The starting design is an antibody Fv that sits against a helix and the neighbouring loops of a rhodanese-like domain-containing protein from the Asgard group.

Target: MSWLIEIISREDLWSKIEKGDKFKLLDVRDTPDYKREHIVGALHVLIAKMDKKNLKKLLSEDDLIITYSKDVDCPASGIAAVKLQNLGYKNVLRYRGGWQEWKNSNLPTE

Starting design: VH: QVQLVQSGAEVKKPGASVKVSCKASGYTFTNYFMHWVRQAPGQGLEWMGYILPFDGGTKYNEKFKGKATMTSDTSASTAYMELSSLRSDDTAVYYCARSELLAPHLLDYWGQGTTVTVSS VL: DIVMTQSPSTLSASVGDRVTITCKASQSIKDDLAWYQQKPGKAPKLLISDADTLQSGVPSRFSGSGSGTEFTLTISSLQPDDFATYFCQQTYSSLLTFGQGTKLEIK

Predicted structure:
């Protein structure tokens, strides 16, 4: 059996924020989309630039890391999550609903 | 300019209550935590809890559950903390301080403090 | 609770001195440590986050270092404006805790 990426719901992601849990939120969309508007506190990481050297500036190996992309049909957040696991990051979740679901729910952005 | 302006000093008798306000400006009030921190005379800093104005969610240091009640009024961009059943050892300066949603434990801006004195 | 212990409690120094203040955590907090400066009658002011990241507007003579359980705040050349009380705070746990403070006095 290959790797399995656990999915986190919008509700559980918001609950983590509200309760002051510590985690890293990665927006893996294109740069213009990130700059225009993103989930509050999200770090921008292009999948093409995900390597150990670049990620060490942003992440520790034991961080809880949550990836998101454009919407529920976009595979990018899953691709990013797998790549993170292959680089040694053990605690990775995928927020599949992504930017579109968050925005439509009127949750905090910046 | 982020600014937190607190209500003025209060002198209370034991058994009374007090409500301290913290008016925020220069940022989106609902998108940041608002914390309360106390400093007794000659003492260090002690975290009391926070409110998230976005949905009214709160978290209290267990020591202050039942003593402190944290609320907010989004239309006034103002956070409140009420202290009940005051005792002389509640005498302190009370600060509000904010944090970002994904840096929830880092207090980046503070109010000027409100002195509460409890004496008979 | 994560207990934060500062040393020394009081430090006397002269303008131009290099000073170091130490903060020890009762368990590993990785690099999740903040430093605050508090002048008499004033609110604390955030100086450093994540052990070593200077906040905007903080003079470059301030620096932080450390990870795990031991951390330092260094002022490379004291200025008159630097005489204050300094607090560390762990930002690791949702139960925020502060060191007891270090009072930096003019000699």
């Amino acid at each position: 059996m290959s790797w399995l990426i656990e999915i986190i719901s919008r509700e559980d992601l918001w609950s983590k924020i509200e309760k002051g849990d510590k985690f890293k939120l990665l927006d893996v969309r294109d740069t213009p989309d990130y700059k225009r508007e993103h989930i509050v506190g999200a770090l921008h990481v292009l999948i093409a630039k995900m390597d150990k050297k670049n990620l060490k500036k942003l992440l520790s190996e034991d961080d809880l890391i949550i990836t998101y992309s454009k919407d529920v049909d976009c595979p990018a957040s899953g691709i990013a999550a797998v790549k993170l696991q292959n680089l040694g990051y053990k605690n990775v979740l995928r927020y599949r609903g992504g930017w579109q679901e968050w925005k439509n729910s009127n949750l905090p952005t910046e | 300019q982020v600014q937190l302006v607190q209500s003025g000093a209060e002198v209370k008798k034991p058994g009374a209550s007090v409500k301290v306000s913290c008016k925020a400006s220069g940022y989106t009030f609902t998108n940041y935590f608002m914390h309360w921190v106390r400093q007794a005379p000659g003492q260090g800093l002690e975290w009391m809890g926070y409110i998230l104005p976005f949905d009214g969610g709160t978290k209290y240091n267990e020591k202050f559950k039942g003593k402190a009640t944290m609320t907010s009024d989004t239309s006034a961009s103002t956070a409140y903390m009420e202290l009940s059943s005051l005792r002389s050892d509640d005498t302190a300066v009370y600060y509000c301080a904010r944090s970002e949603l994904l840096a929830p434990h880092l207090l980046d801006y503070w109010g000027q403090g409100t002195t509460v004195t409890v004496s008979s | 609770d994560i207990v934060m212990t500062q040393s020394p409690s009081t430090l006397s120094a002269s303008v131009g001195d290099r000073v170091t203040i130490t903060c020890k955590a009762s368990q590993s907090i990785k690099d999740d440590l903040a430093w605050y400066q508090q002048k008499p009658g004033k609110a604390p002011k955030l100086l450093i986050s994540d052990a070593d990241t200077l906040q905007s507007g903080v003079p470059s003579r301030f620096s932080g270092s450390g990870s795990g359980t031991e951390f330092t705040l260094t002022i490379s050349s004291l200025q008159p404006d630097d005489f204050a009380t300094y607090f560390c705070q762990q930002t690791y746990s949702s139960l925020l805790t502060f060191g007891q403070g270090t009072k930096l006095e003019i000699k």

All structures are predicted, and every effect on binding is a judgement computed from the modelled interface, not a measurement. Binder residues carry H: or L: for the heavy or light chain, and target residues have no prefix. Numbering is sequential along each chain.

In CDR-H3, H:L101 rests on I17, V40 and P108, and H:L102 on I17, F23, L25 and G41. H:P104 and H:H105 meet the loop at G20. In CDR-H2, H:F54 covers W14, L107 and P108, while H:L52 spans W14 and E18. H:F33, H:Y50 and H:D55 also border E18. The light chain forms salt bridges from L:K30 to D62 and from L:D32 to K22.

The first design changes D to I at position L:32 and Y to L at position L:92. The aspartate pairs with K22, which the tyrosine only grazes. Predicted binding is greatly reduced, and no reliable pose emerges. Leaving the lysine without its counter-charge is a plausible cause, although the two mutations cannot be separated.

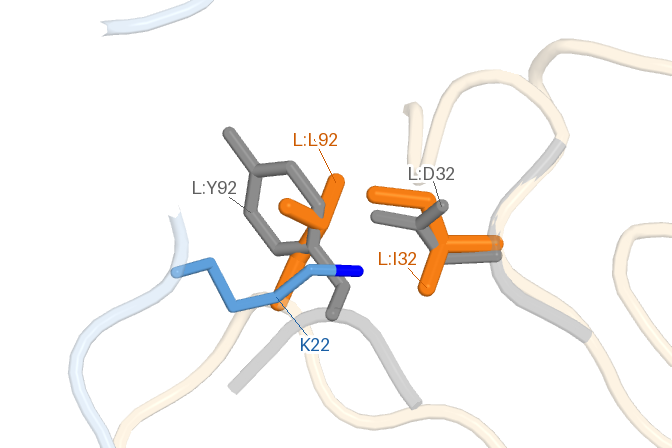
D to I at L:32 and Y to L at L:92 are overlaid on the starting pose near K22, with old side chains gray, new ones orange and target residues blue. Only one of the repeated predictions is pictured each time, with dashes for its possible hydrogen bonds; the discussion ignores those that don't recur across predictions.

The next design changes F to V at position H:33 and Y to I at position H:50. The phenylalanine lies against E18, and the tyrosine hydrogen-bonds to the backbone of E18 and K19. Predicted affinity falls steeply. The Fv cannot be placed with confidence, perhaps because replacing both rings with smaller aliphatic groups leaves the end of the helix poorly covered.

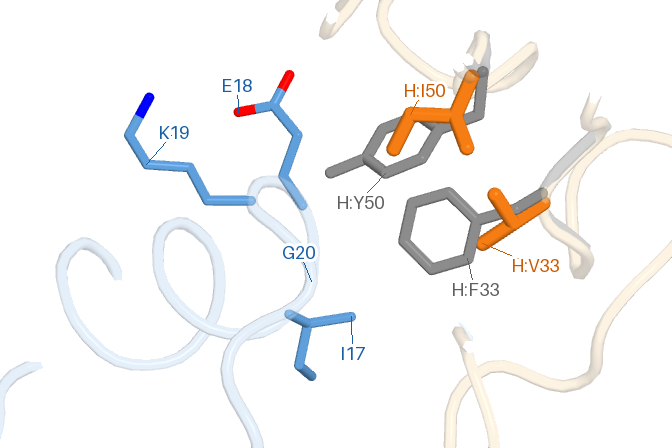
F to V at H:33 and Y to I at H:50 are overlaid on the starting pose beside I17, E18, K19 and G20.

Another design combines H to T at position H:105 with Y to E at position L:92. The histidine hydrogen-bonds to the G20 backbone and leans on K22, where the tyrosine makes only marginal contact. The pair is predicted to be strongly deleterious and yields no dependable structure. Threonine may be too short to reach G20, but the glutamate could also contribute.

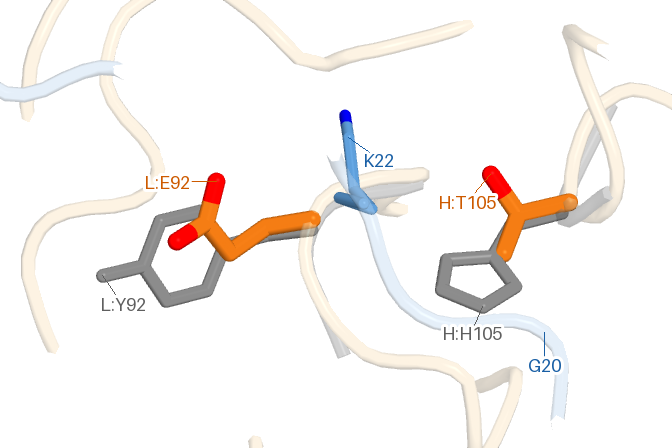
H to T at H:105 and Y to E at L:92 are drawn in the starting pose with G20 and K22.

A single mutation, L to V at position H:102, alters the residue seated among I17, F23, L25 and G41. Predicted binding is sharply reduced, leaving the pose uncertain. Valine is also hydrophobic, but it is shorter and branches closer to the backbone, so it probably cannot fill this nonpolar patch.

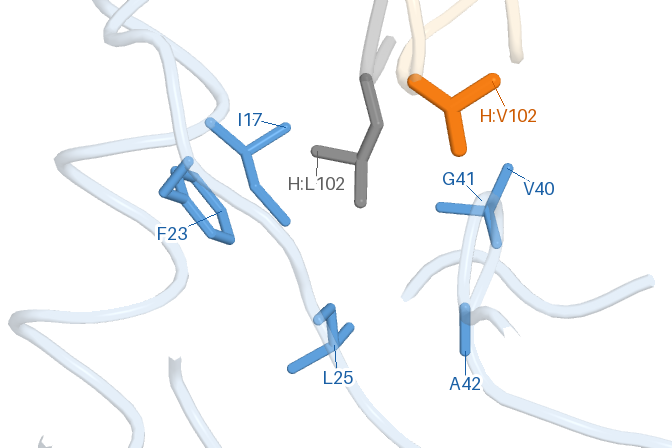
L to V at H:102 is drawn in the starting pose among I17, F23, L25 and G41.

The following design changes N to H at position H:31, where the asparagine just brushes P108 and T109. Predicted affinity rises. The histidine settles against P108, and its flat ring probably gives the proline a broader packing surface than the amide does. This becomes the best design so far, and H:H31 is carried forward.

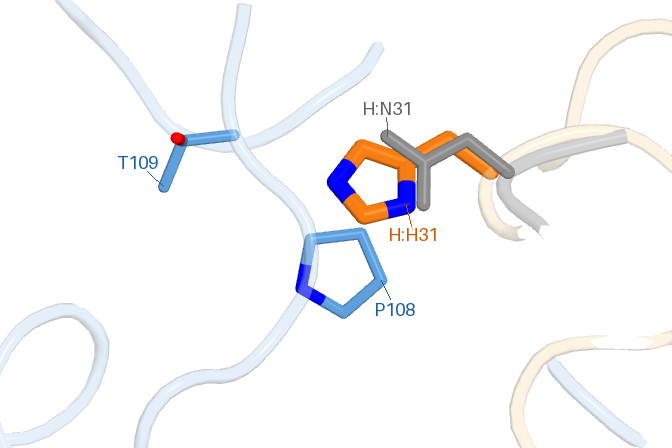
N to H at H:31 is shown beside P108 and T109.

On that background, H to R at position H:105 replaces the histidine that bonds to the G20 backbone and touches K22. The mutation is predicted to be highly deleterious. With no trustworthy pose, contacts cannot explain why arginine, also a hydrogen-bond donor, fares poorly in this setting.

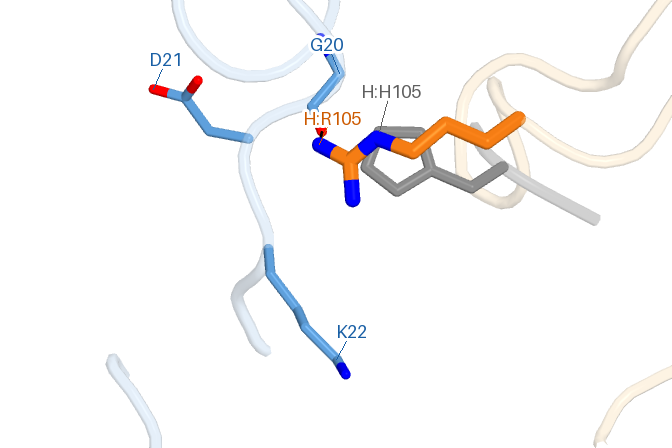
H to R at H:105 is shown with G20, D21 and K22.

The next design pairs H to Q at position H:31 with L to V at position H:102. The histidine contacts P108, and the leucine occupies the patch around F23 and L25. Predicted affinity falls far below that of the best design so far, and the placement is unresolved. The valine's earlier effect could account for this, so little can be inferred about glutamine.

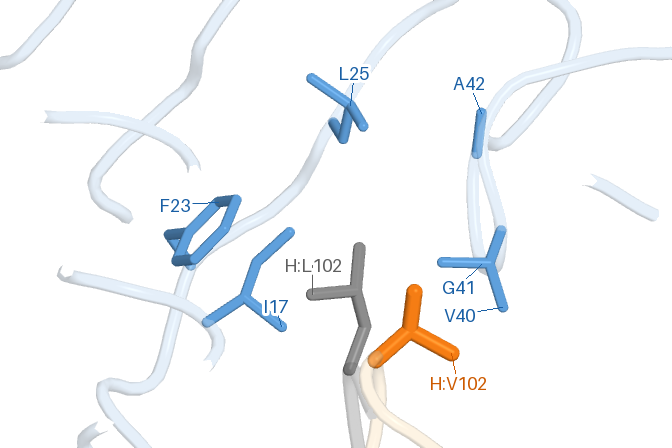
L to V at H:102 is overlaid on the earlier pose near I17, F23, L25 and G41.

Y to N at position H:50 is then combined with Y to A at position L:92. The heavy-chain tyrosine bonds to the E18 backbone, while the light-chain one skims K22. Predicted binding is much reduced, with no well-defined complex. Lost aromatic surface may matter, but neither mutation is tested alone.

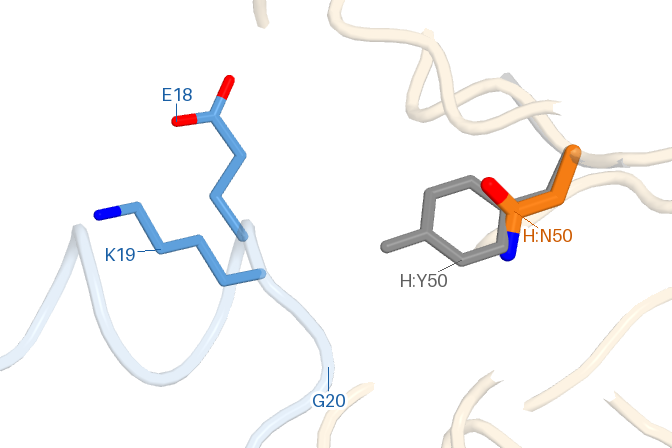
Y to N at H:50 is overlaid on the earlier pose beside E18, K19 and G20.

Another design changes H to L at position H:31 and K to S at position L:30. The old residues rest on P108 and pair with D62, respectively. Predicted affinity falls. Leucine still meets P108, but serine has no stable contact, and H:H105 loses its packing against K22. Both the missing salt bridge and the loss of the histidine ring could contribute.

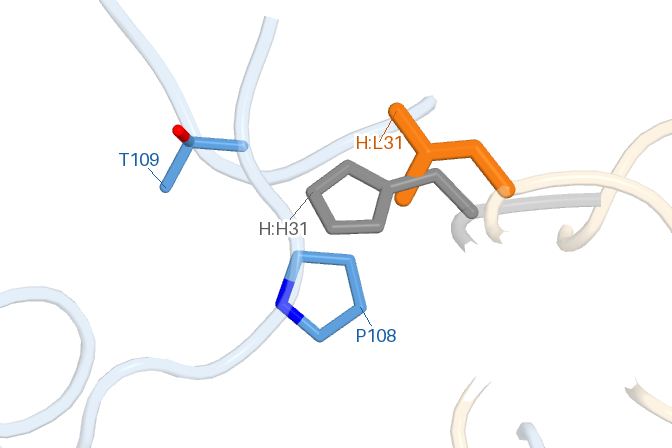
H to L at H:31 is shown next to P108 and T109.

The following design joins D to S at position H:55 with H to R at position H:105. The aspartate hydrogen-bonds to W14 but lies against the like-charged E18, and the histidine contacts G20 and K22. Predicted binding is greatly improved. Serine hydrogen-bonds to E18, while arginine keeps the bond to the G20 backbone without packing on K22. Because the arginine alone is predicted to be deleterious, the gain points to the serine, which probably turns a repulsion into a favorable polar contact. Both mutations enter the best design so far.

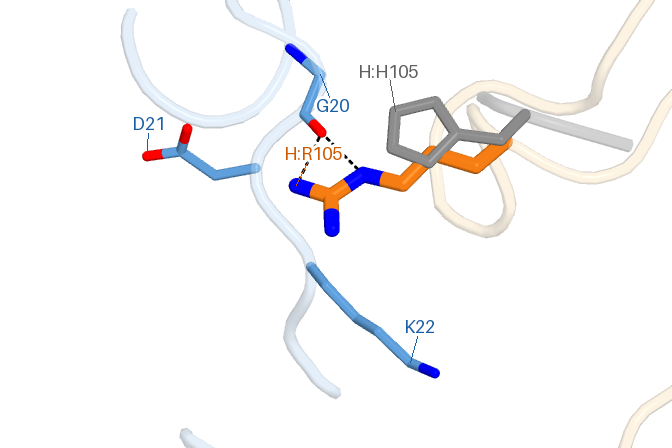
H to R at H:105 is drawn beside G20, D21 and K22.

Next come Y to I at position H:50 and P to N at position H:104. Here the tyrosine bonds to the backbone of E18, K19 and G20, and the proline lies on G20. Together they are predicted to be strongly deleterious. Isoleucine makes no lasting contact and L:K30 loses its packing against D62, although asparagine both touches G20 and bonds to its backbone. That new bond may be outweighed by a more flexible loop without proline, or by a nonpolar group facing polar backbone.

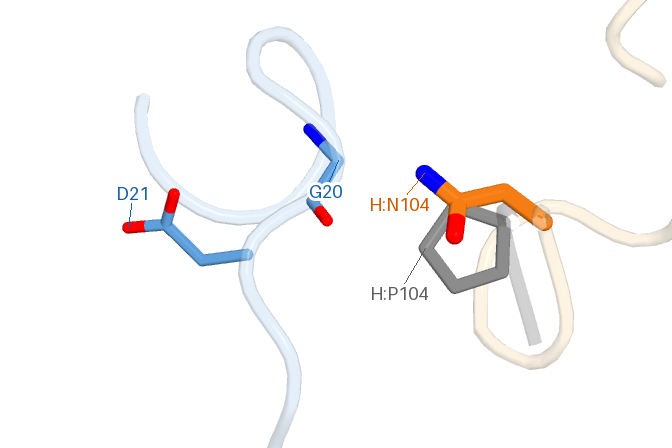
P to N at H:104 is shown with G20 and D21.

L to V at position H:101 alters the side chain that spans I17, V40 and P108. Predicted binding is reduced. Valine retains I17 and V40 but not P108, and the adjacent H:L102 loses I17, while H:F33 gains contact with G20. Leucine's extra length appears to help CDR-H3 bridge this hydrophobic surface.

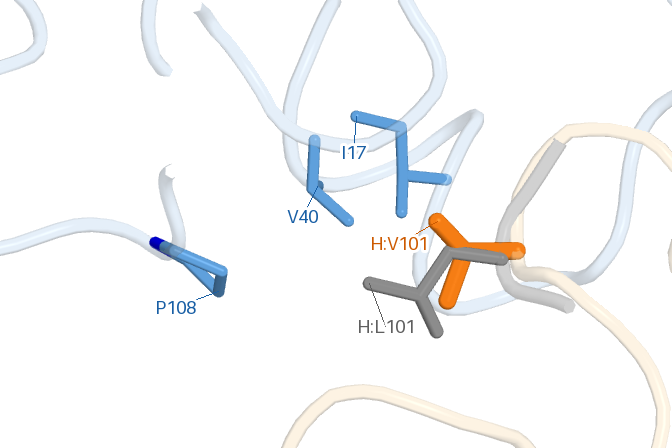
L to V at H:101 is shown among I17, V40 and P108.

The next design changes R to Y at position H:105 and T to N at position L:91. The arginine bonds to the G20 backbone, and the threonine now has only a glancing contact with K22. Predicted binding is essentially unchanged. Tyrosine keeps the hydrogen bond and also lies against G20, and L:N91 makes a backbone hydrogen bond with K22. The preserved G20 bond may explain the tolerance. Neither mutation is carried forward.

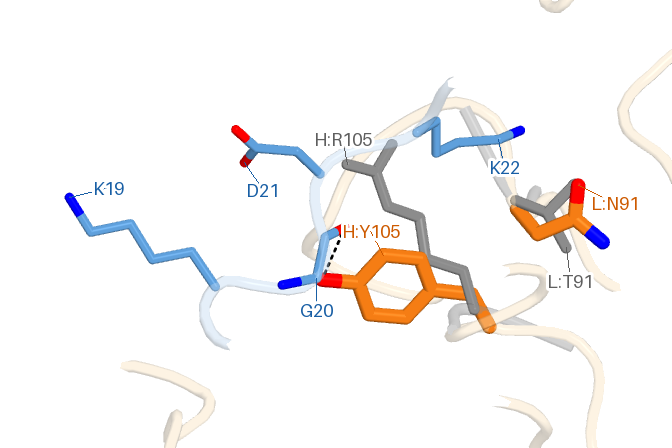
R to Y at H:105 and T to N at L:91 are shown with K19, G20, D21 and K22.

Y to D at position H:50 is then paired with A to R at position H:103. The tyrosine bonds to the backbone from E18 to G20, whereas the alanine has no consistent target contact. Predicted affinity rises. Neither new residue engages the target steadily, but H:K59 gains a hydrogen bond to the E18 backbone. The aspartate might help orient that lysine, though the contacts do not establish which mutation is responsible. Both are kept in the best design so far.

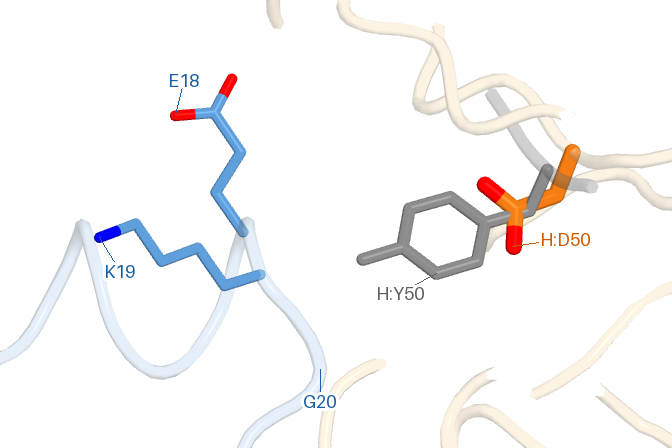
Y to D at H:50 is shown beside E18, K19 and G20.

On this background, H to L at position H:31 is made alone, replacing the ring that rests on P108. Predicted affinity falls sharply. Leucine still touches P108, so the contacts do not explain the loss. The site may prefer histidine's flat shape or polarity to simple hydrophobic bulk.

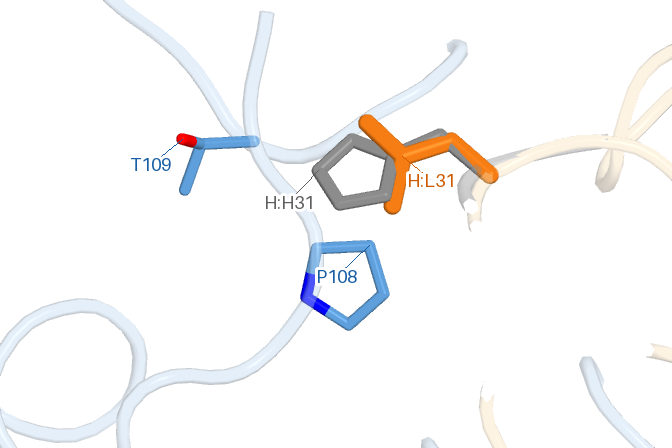
H to L at H:31 is drawn with P108 and T109.

Another design combines S to N at position H:55 with L to I at position H:102. The serine bonds to E18, and the leucine contacts I17, F23, L25 and G41. Predicted binding is greatly reduced. Asparagine preserves the E18 bond, but isoleucine loses I17 and L25, and H:L52 no longer packs against E18. As with valine, branching near the backbone probably suits H:102 poorly, although the larger residue at H:55 may share responsibility.

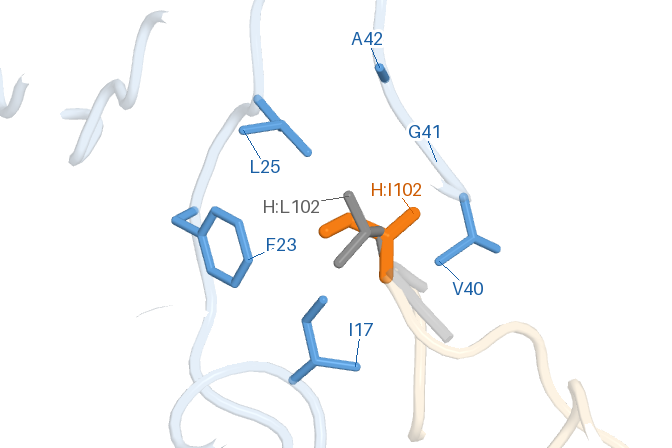
L to I at H:102 is shown among I17, F23, L25 and G41.

The best design overall carries N to H at position H:31, Y to D at H:50, D to S at H:55, A to R at H:103 and H to R at H:105, with the light chain unaltered. Its interface is modelled with confidence, and predicted binding is greatly improved over the start.

Final design: VH: QVQLVQSGAEVKKPGASVKVSCKASGYTFTHYFMHWVRQAPGQGLEWMGDILPFSGGTKYNEKFKGKATMTSDTSASTAYMELSSLRSDDTAVYYCARSELLRPRLLDYWGQGTTVTVSS VL: DIVMTQSPSTLSASVGDRVTITCKASQSIKDDLAWYQQKPGKAPKLLISDADTLQSGVPSRFSGSGSGTEFTLTISSLQPDDFATYFCQQTYSSLLTFGQGTKLEIK

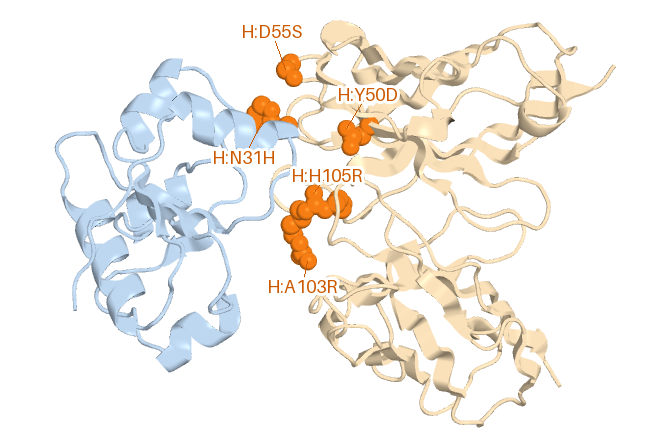
The final complex is shown with the target pale blue, the binder pale orange and side chains that differ from the start as orange spheres.

For this target, the predictions favor a hydrophobic centre, with leucines at H:101 and H:102 covering I17, F23, L25 and V40. Shorter or beta-branched replacements are best avoided. H:L52 and H:F54 extend the packing to W14, though neither is varied. Beside P108, histidine at H:31 is preferred to asparagine or leucine.

Around this centre, the predictions favor a small neutral hydrogen-bond donor at H:55 over an acid facing E18. H:105 appears to need a side chain that reaches the G20 backbone, with arginine and tyrosine shown to be tolerated only alongside H:S55. H:Y50 is dispensable when H:D50 and H:R103 come together, whereas designs with isoleucine or asparagine at H:50 fare poorly. The salt bridges from L:K30 to D62 and L:D32 to K22 appear worth keeping, although that evidence comes only from paired mutations.